# Design review: a nanobody against an Acidiferrobacter cytochrome c domain

The target, a cytochrome c domain-containing protein from Acidiferrobacter sp. SPIII_3: MAPPVAAPGQSANPKLVAAGRKLFMGGKIADHLPACMACHGATGRGLLPWFPRLAGQHQAYVIAQLQAFKDKTRTNDPHAIMRTVAGKLSTAQMTALAAYVHTL

The starting binder, a 120-residue nanobody (VHH): DVQLVESGGGLVQPGGSLRLSCAASGDLFGVILMGWYRQAPGKQRELVATILIGGLLNYADSVKGRFTISRDNAKNTVYLQMNSLRPEDTAVYYCNAFIRRSLDRAVDYWGQGTLVTVSS

Predicted structure:
Amino acid sequence: MAPPVAAPGQSANPKLVAAGRKLFMGGKIADHLPACMACHGATGRGLLPWFPRLAGQHQAYVIAQLQAFKDKTRTNDPHAIMRTVAGKLSTAQMTALAAYVHTL
Amino acid sequence: DVQLVESGGGLVQPGGSLRLSCAASGDLFGVILMGWYRQAPGKQRELVATILIGGLLNYADSVKGRFTISRDNAKNTVYLQMNSLRPEDTAVYYCNAFIRRSLDRAVDYWGQGTLVTVSS
Repeated sequence: MAPPVAAPGQSANPKLVAAGRKLFMGGKIADHLPACMACHGATGRGLLPWFPRLAGQHQAYVIAQLQAFKDKTRTNDPHAIMRTVAGKLSTAQMTALAAYVHTL
Repeated sequence: DVQLVESGGGLVQPGGSLRLSCAASGDLFGVILMGWYRQAPGKQRELVATILIGGLLNYADSVKGRFTISRDNAKNTVYLQMNSLRPEDTAVYYCNAFIRRSLDRAVDYWGQGTLVTVSS
């Protein structure tokens, strides 16, 4: 089931959105964290069935799904890619990413 | 096109070590991940270890602390160092490359497999 899509640009926290954009577009080389856009696309549209759409997604849902990958309670990712990625994300990084993809 | 060639399998006693190699050739642009899977008789193929673009590693719980995946980018070769081998590690080991070919397409490539037998 595809999650509902919210209207772009409705985030209230510009600093948080900017932090999320930095992670989404460039990852974090020091942690070997790849850019999210490498799989999900620069606009967050994804590539089904492997990389779901993130553009406009509700922030609470994104955080919950990243946490579920980290906890390994969501396991439908190809080659465990999102379990691997989410395993390296802090709660602060998950929150920033969620704020950014909501604006897409 | 991409070809993956595994080597290094064989017969080993429990507690022993093997190093598997996977030489990759062809059009490697767009690699998302490379990794090792294994399939024991009567079982489904299972993830053993992966290297994601950027260098993040992932291991199956059953092999953590005993197996190490690494990559030599200059040789386009991925390795699986297998230590403290157990009879339950007996399987055909397959190299995988998962590659984004275009905006709309991603493709899995698989090697032929190399047999690892750990005798009890």

Numbering is sequential along each chain rather than following an antibody scheme, and residues belong to the binder unless labelled as the target's. Nothing was measured experimentally; all structures and binding effects are computational predictions.

The site combined helices and loops. In the starting model, CDR2 lay across target His32, Leu33, Pro34, Thr84 and Lys88. CDR1, CDR3 and framework side chains surrounded target His79, with target Ile81 alongside, and CDR3 reached on to target Ala38, Cys39, Leu47, Trp50 and Phe51. Each round was compared with the parent sequence, meaning the best design up to that point.

## CDR1 and CDR2 around target His32 and His79

After Thr50→Ile + Gly55→Arg + Leu56→Phe in round 1, the binder was predicted to bind far more loosely. Thr50 had only grazed target His79, and Gly55 target His32, whereas Leu56 had been packed among target His32, Leu33, Pro34, Thr84 and Lys88. The variant yielded no reliable bound model, and the three enlargements could not be judged separately.

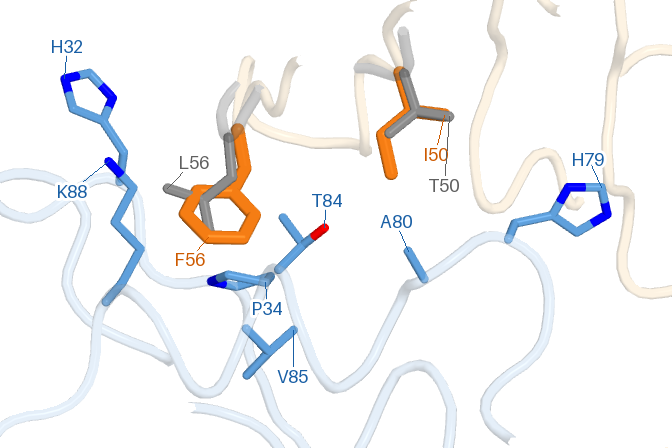
Leu56→Phe + Thr50→Ile near target His32, Pro34, His79 and Thr84, with old side chains gray, new ones orange and target residues blue. The close-ups each come from a single predicted structure, whose polar contacts are dashed; the description keeps to bonds found in a majority of the models.

After Leu33→Ile in round 2, the binder was predicted to hold the target more tightly than the parent sequence did. Both side chains packed against target His79 and Ile81, while contacts from Leu47 to target His79 and Phe98 to target Phe51 disappeared. Isoleucine branches nearer the backbone and may have fitted better, though the contacts did not explain the gain. Ile33 was carried forward.

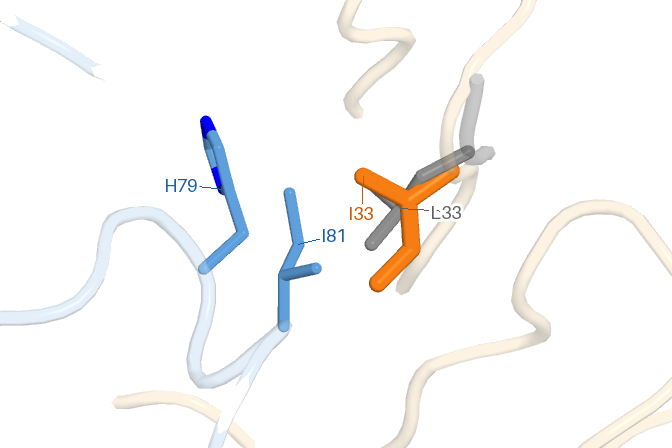
Leu33→Ile beside target His79 and Ile81.

In round 3, Leu56→Phe alone gave a much weaker predicted binder. Leucine had nestled against target His32, Leu33, Thr84 and Lys88; with phenylalanine, no dependable placement emerged. A rigid ring was probably too bulky here, and this substitution could have sufficed for the loss in round 1.

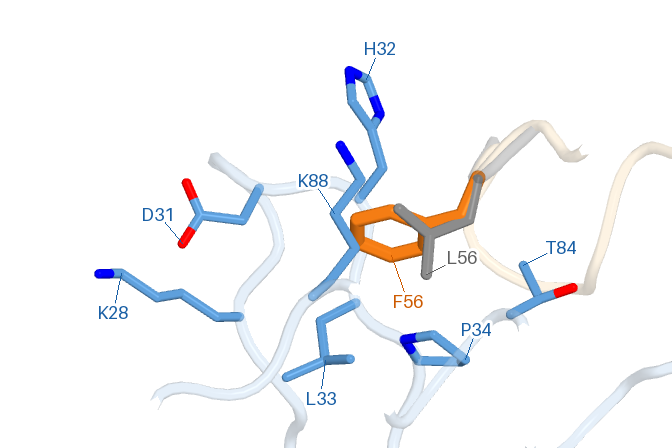
Leu56→Phe, overlaid on the earlier design's pose, near target His32, Leu33, Thr84 and Lys88.

After Gly54→Ser + Phe98→Ser + Asp104→Thr in round 4, the computed binding was far looser. Ser54 kept the backbone hydrogen bond to target His32, added another and touched target Pro34, but Leu52 and Ile53 lost that proline. Ser98 still met target Trp50, yet traded the ring's packing on target His79 and Ile81 for a hydrogen bond to the histidine. Position 104 stayed peripheral. The new polar contacts may not have repaid the lost nonpolar packing.

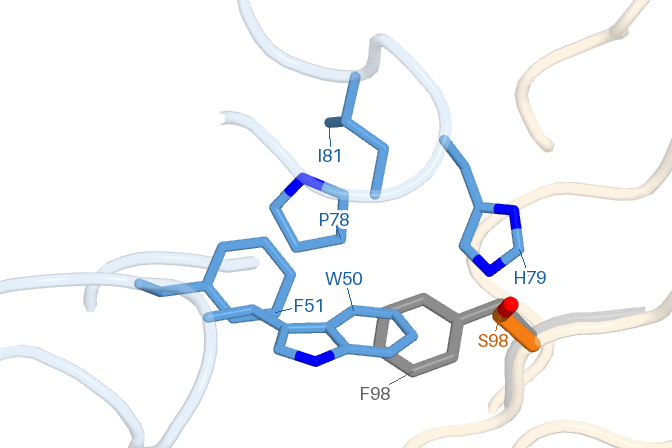
Phe98→Ser among target Trp50, Phe51, His79 and Ile81.

With Leu52→Pro in round 5, the modelled hold on the target was much looser than the parent sequence's. Leucine had bridged target Pro34 and Ile81, and the variant could not be placed with confidence. Proline has less reach and lacks a backbone NH, so it may have both emptied that space and distorted CDR2.

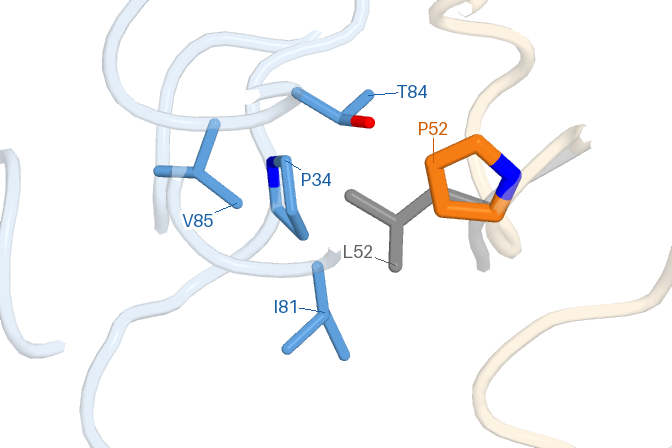
Leu52→Pro near target Pro34 and Ile81.

Gly55→Ser, in round 6, made a weaker predicted binder. Either residue merely brushed target His32, but the neighbours changed: Gly54 lost its hydrogen bond to that histidine, Ile53 left target Pro34, and Leu56 left target Leu33. Glycine may have permitted a backbone turn that kept these residues seated.

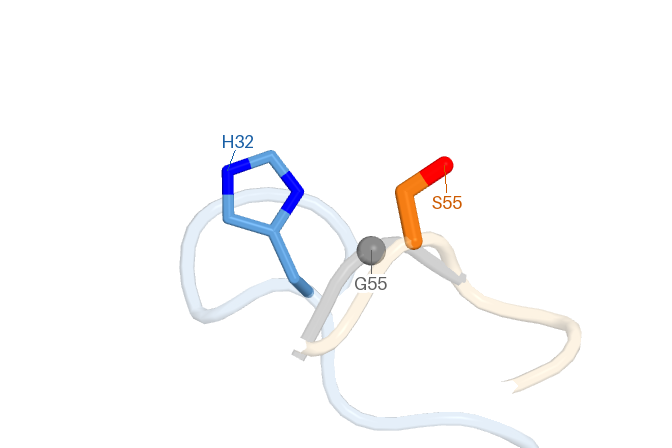
Gly55→Ser beside target His32.

## CDR3 and the CDR2 turn

After Gly54→Leu + Ser102→Pro + Asp108→Thr in round 7, the binder was expected to bind much more loosely, and no trustworthy complex emerged. Gly54 had hydrogen-bonded through its backbone to target His32, Asp108 had bonded to target His79, and Ser102 had skimmed target Leu47. Crowding the turn, stiffening CDR3 or removing the carboxylate could each have contributed.

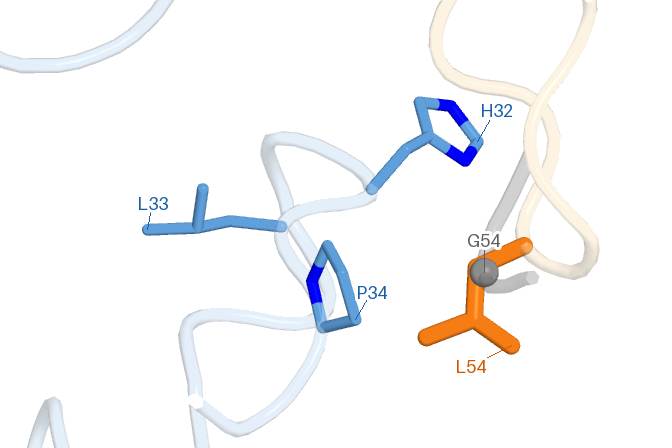
Gly54→Leu near target His32, Leu33 and Pro34.

After Phe98→Val in round 8, the binder was expected to hold on far more loosely than the parent sequence. The ring had spanned target Trp50, His79 and Ile81, and the valine variant had no convincing bound arrangement. Since valine is also hydrophobic, the position appeared to need size or aromatic character, consistent with the serine in round 4.

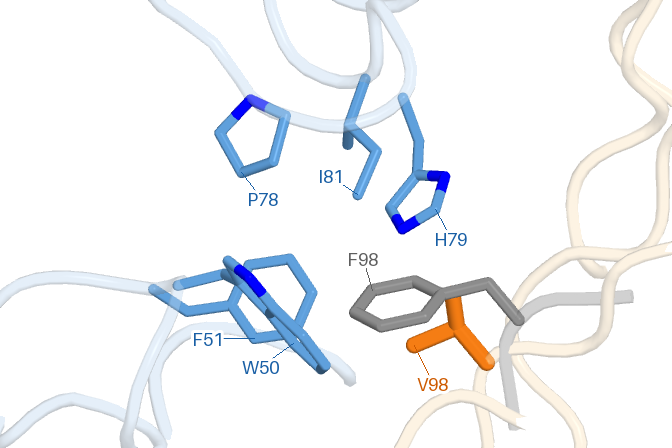
Phe98→Val among target Trp50, Phe51, His79 and Ile81.

In round 9, Arg105→Thr gave an about equally effective predicted binder. Arginine had made only glancing contact with target Leu47 and Trp50, and threonine with the leucine alone. Neither length nor charge seemed to matter much at this edge, and the parent sequence was retained.

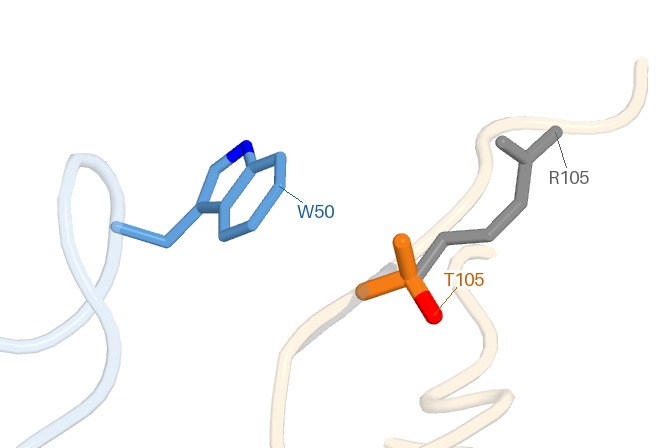
Arg105→Thr near target Trp50.

After Ile32→Leu + Leu52→Ile + Asp104→Tyr in round 10, the modelled binding was much looser. Leu32 kept target Phe51 and added target Cys39, while Tyr104 remained at the rim. Ile52 kept target Pro34 but exchanged target Ile81 for Thr84. Phe98 also lost target Ile81, although it regained target Phe51. Weaker coverage of that isoleucine was a plausible cause, but no substitution was isolated.

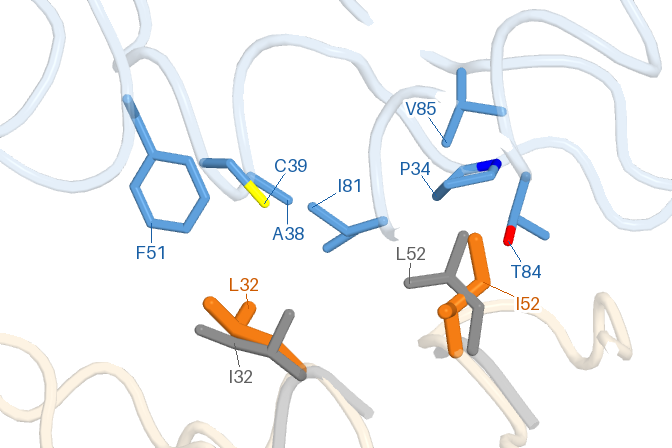
Leu52→Ile + Ile32→Leu near target Pro34, Cys39, Phe51, Ile81 and Thr84.

With Gly55→Glu in round 11, the predicted grip was looser than the parent sequence's. Glutamate touched target His32 as lightly as glycine had, and Leu56 again lost target Leu33. Two different side chains had now disturbed the same contact, supporting the idea that the turn depended on glycine's flexibility.

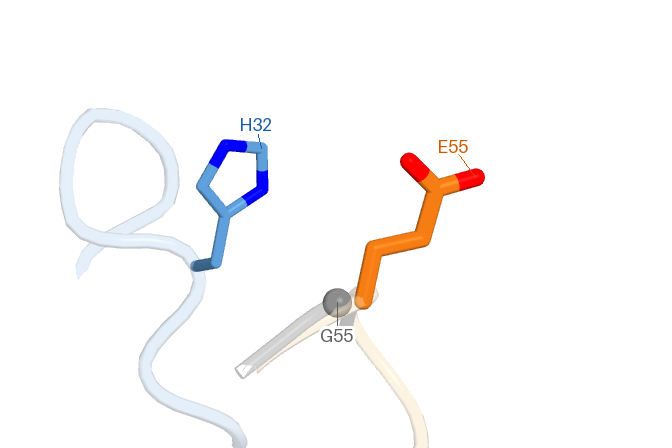
Gly55→Glu beside target His32.

## The surface around target Pro34

Ile53→Met + Leu103→Glu + Asp104→Ala, in round 12, produced a stronger predicted binder. The longer, flexible methionine kept isoleucine's contact with target Pro34 and extended to target Ala38. Glu103 and Ala104, like the residues they replaced, scarcely reached target Leu47. The added nonpolar contact was the most visible change, but the credit could not be divided. All three substitutions entered the parent sequence.

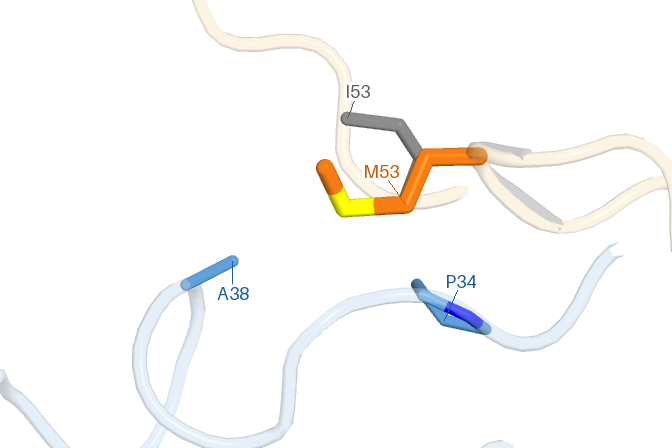
Ile53→Met against target Pro34 and Ala38.

After Leu56→Tyr in round 13, the binder was predicted to bind far more loosely. Leucine's fit among target His32, Leu33, Thr84 and Lys88 gave way to a complex that could not be modelled reliably. Tyrosine thus echoed phenylalanine, suggesting too little room for a ring, with or without a hydroxyl.

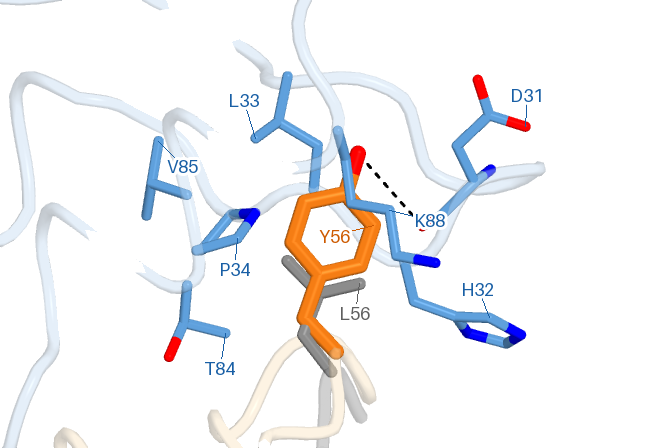
Leu56→Tyr near target His32, Leu33, Thr84 and Lys88.

After Leu52→Tyr in round 14, the expected hold was much looser than the parent sequence's. No credible placement was found for the variant. The space that leucine filled between target Pro34 and Ile81 was nonpolar, and probably ill suited to a large ring with a polar tip.

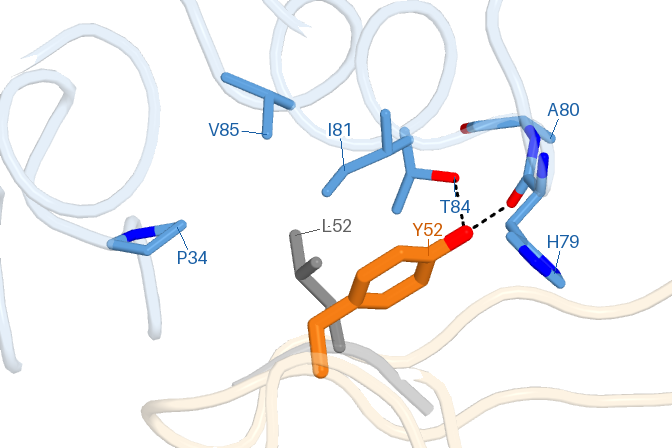
Leu52→Tyr near target Pro34 and Ile81.

In round 15, Leu52→Phe made a weaker predicted binder, though the drop was smaller than with tyrosine. Phenylalanine kept target Pro34 and Ile81 and added target Thr84 and Val85. However, Met53 lost target Pro34 and Ala38, and Leu56 lost target Leu33. The ring apparently made its extra contacts by displacing the rest of the loop.

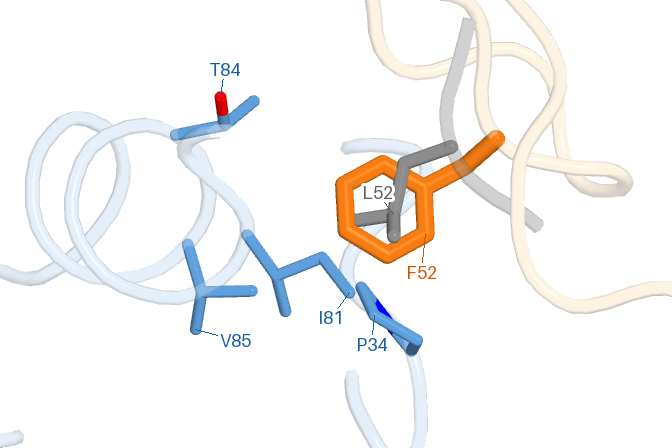
Leu52→Phe among target Pro34, Ile81, Thr84 and Val85.

## From target Ala38 across to Thr84

After Arg100→Leu in round 16, the binder was predicted to bind more tightly. Arginine had hydrogen-bonded to the backbone of target Ala38 and Cys39, whereas leucine only grazed target Ala38 and Leu47. Meanwhile, Phe98 gained packing on target Pro78. The arginine's bonds may not have repaid the cost of stripping water from its charge, or its removal may have let CDR3 settle. Leu100 was carried forward.

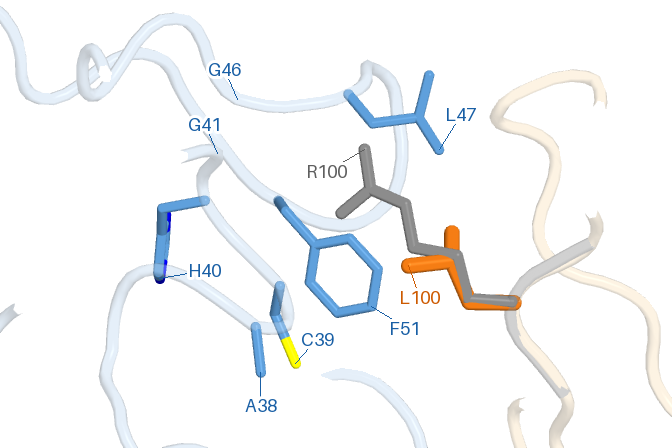
Arg100→Leu near target Ala38, Cys39 and Leu47.

With Ile33→Ala + Leu52→Ile + Ala106→Pro in round 17, the binder was predicted to hold on more loosely than the parent sequence. Ala33 kept target Ile81 but no longer reached target His79, and Ile52 exchanged target Pro34 for Thr84. Pro106 added target Phe51 to alanine's contact with target Trp50, while Phe98 lost that tryptophan and Ile32 lost target Phe51. Thinner central packing may have outweighed the gains, though the individual effects were unresolved.

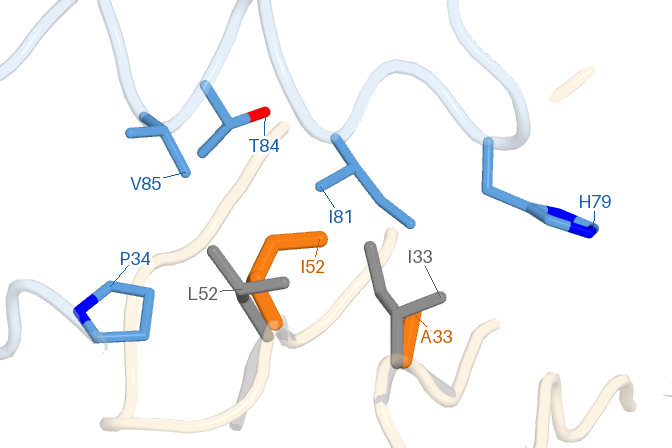
Leu52→Ile + Ile33→Ala near target Pro34, His79, Ile81 and Thr84.

Asn58→Asp, in round 18, gave a weaker predicted binder. Both residues packed on target Thr84, so the contacts offered no explanation. Their shapes are nearly identical, which pointed tentatively to the added negative charge or the loss of the amide's hydrogen-bond donor.

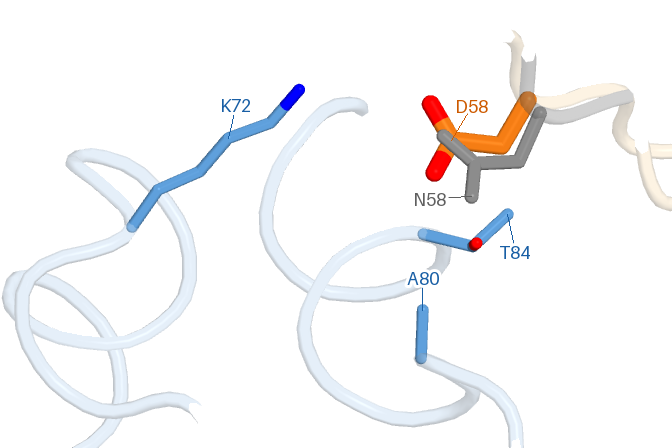
Asn58→Asp near target Lys72, Ala80 and Thr84.

## What the target wants from a binder

The best design carried Leu33→Ile + Ile53→Met + Arg100→Leu + Leu103→Glu + Asp104→Ala. It was predicted to bind far better than the starting nanobody, with a confidently modelled interface.

Its sequence: DVQLVESGGGLVQPGGSLRLSCAASGDLFGVIIMGWYRQAPGKQRELVATILMGGLLNYADSVKGRFTISRDNAKNTVYLQMNSLRPEDTAVYYCNAFILRSEARAVDYWGQGTLVTVSS

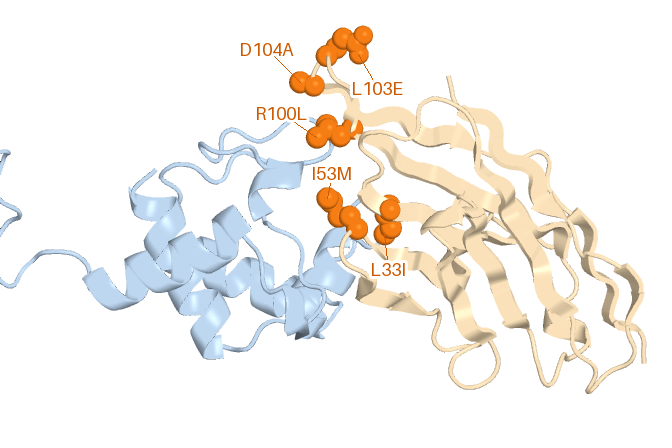
The whole final complex, with the target pale blue, the binder pale orange and side chains that differ from the start shown as orange spheres.

The predictions favored closely fitted nonpolar packing around target His79 and Ile81. Position 33 did better with isoleucine than leucine, and position 98 called for a large ring: Phe98 finally covered target Trp50, Phe51, Pro78, His79 and Ile81. Tyr37, Asn96 and Asp108 supplied hydrogen bonds to target His79, although none was tested alone.

In CDR2, the models favored medium-sized aliphatic side chains, with Leu52 between target Pro34 and Ile81, and Leu56 against target His32, Leu33, Thr84 and Lys88. They also preferred glycine at 55 and neutral asparagine at 58. Gly54, bonded to target His32, and Met53, reaching target Ala38, belonged to the best design but were supported only by combined substitutions. In CDR3, leucine was preferred to arginine at 100, and position 105 tolerated threonine.

The predictions argued against aromatic rings at 52 or 56, proline at 52, side chains at 55, a small residue at 98 and aspartate at 58. Extra contacts at one position did not improve predicted binding when they came at the expense of the neighbours' packing.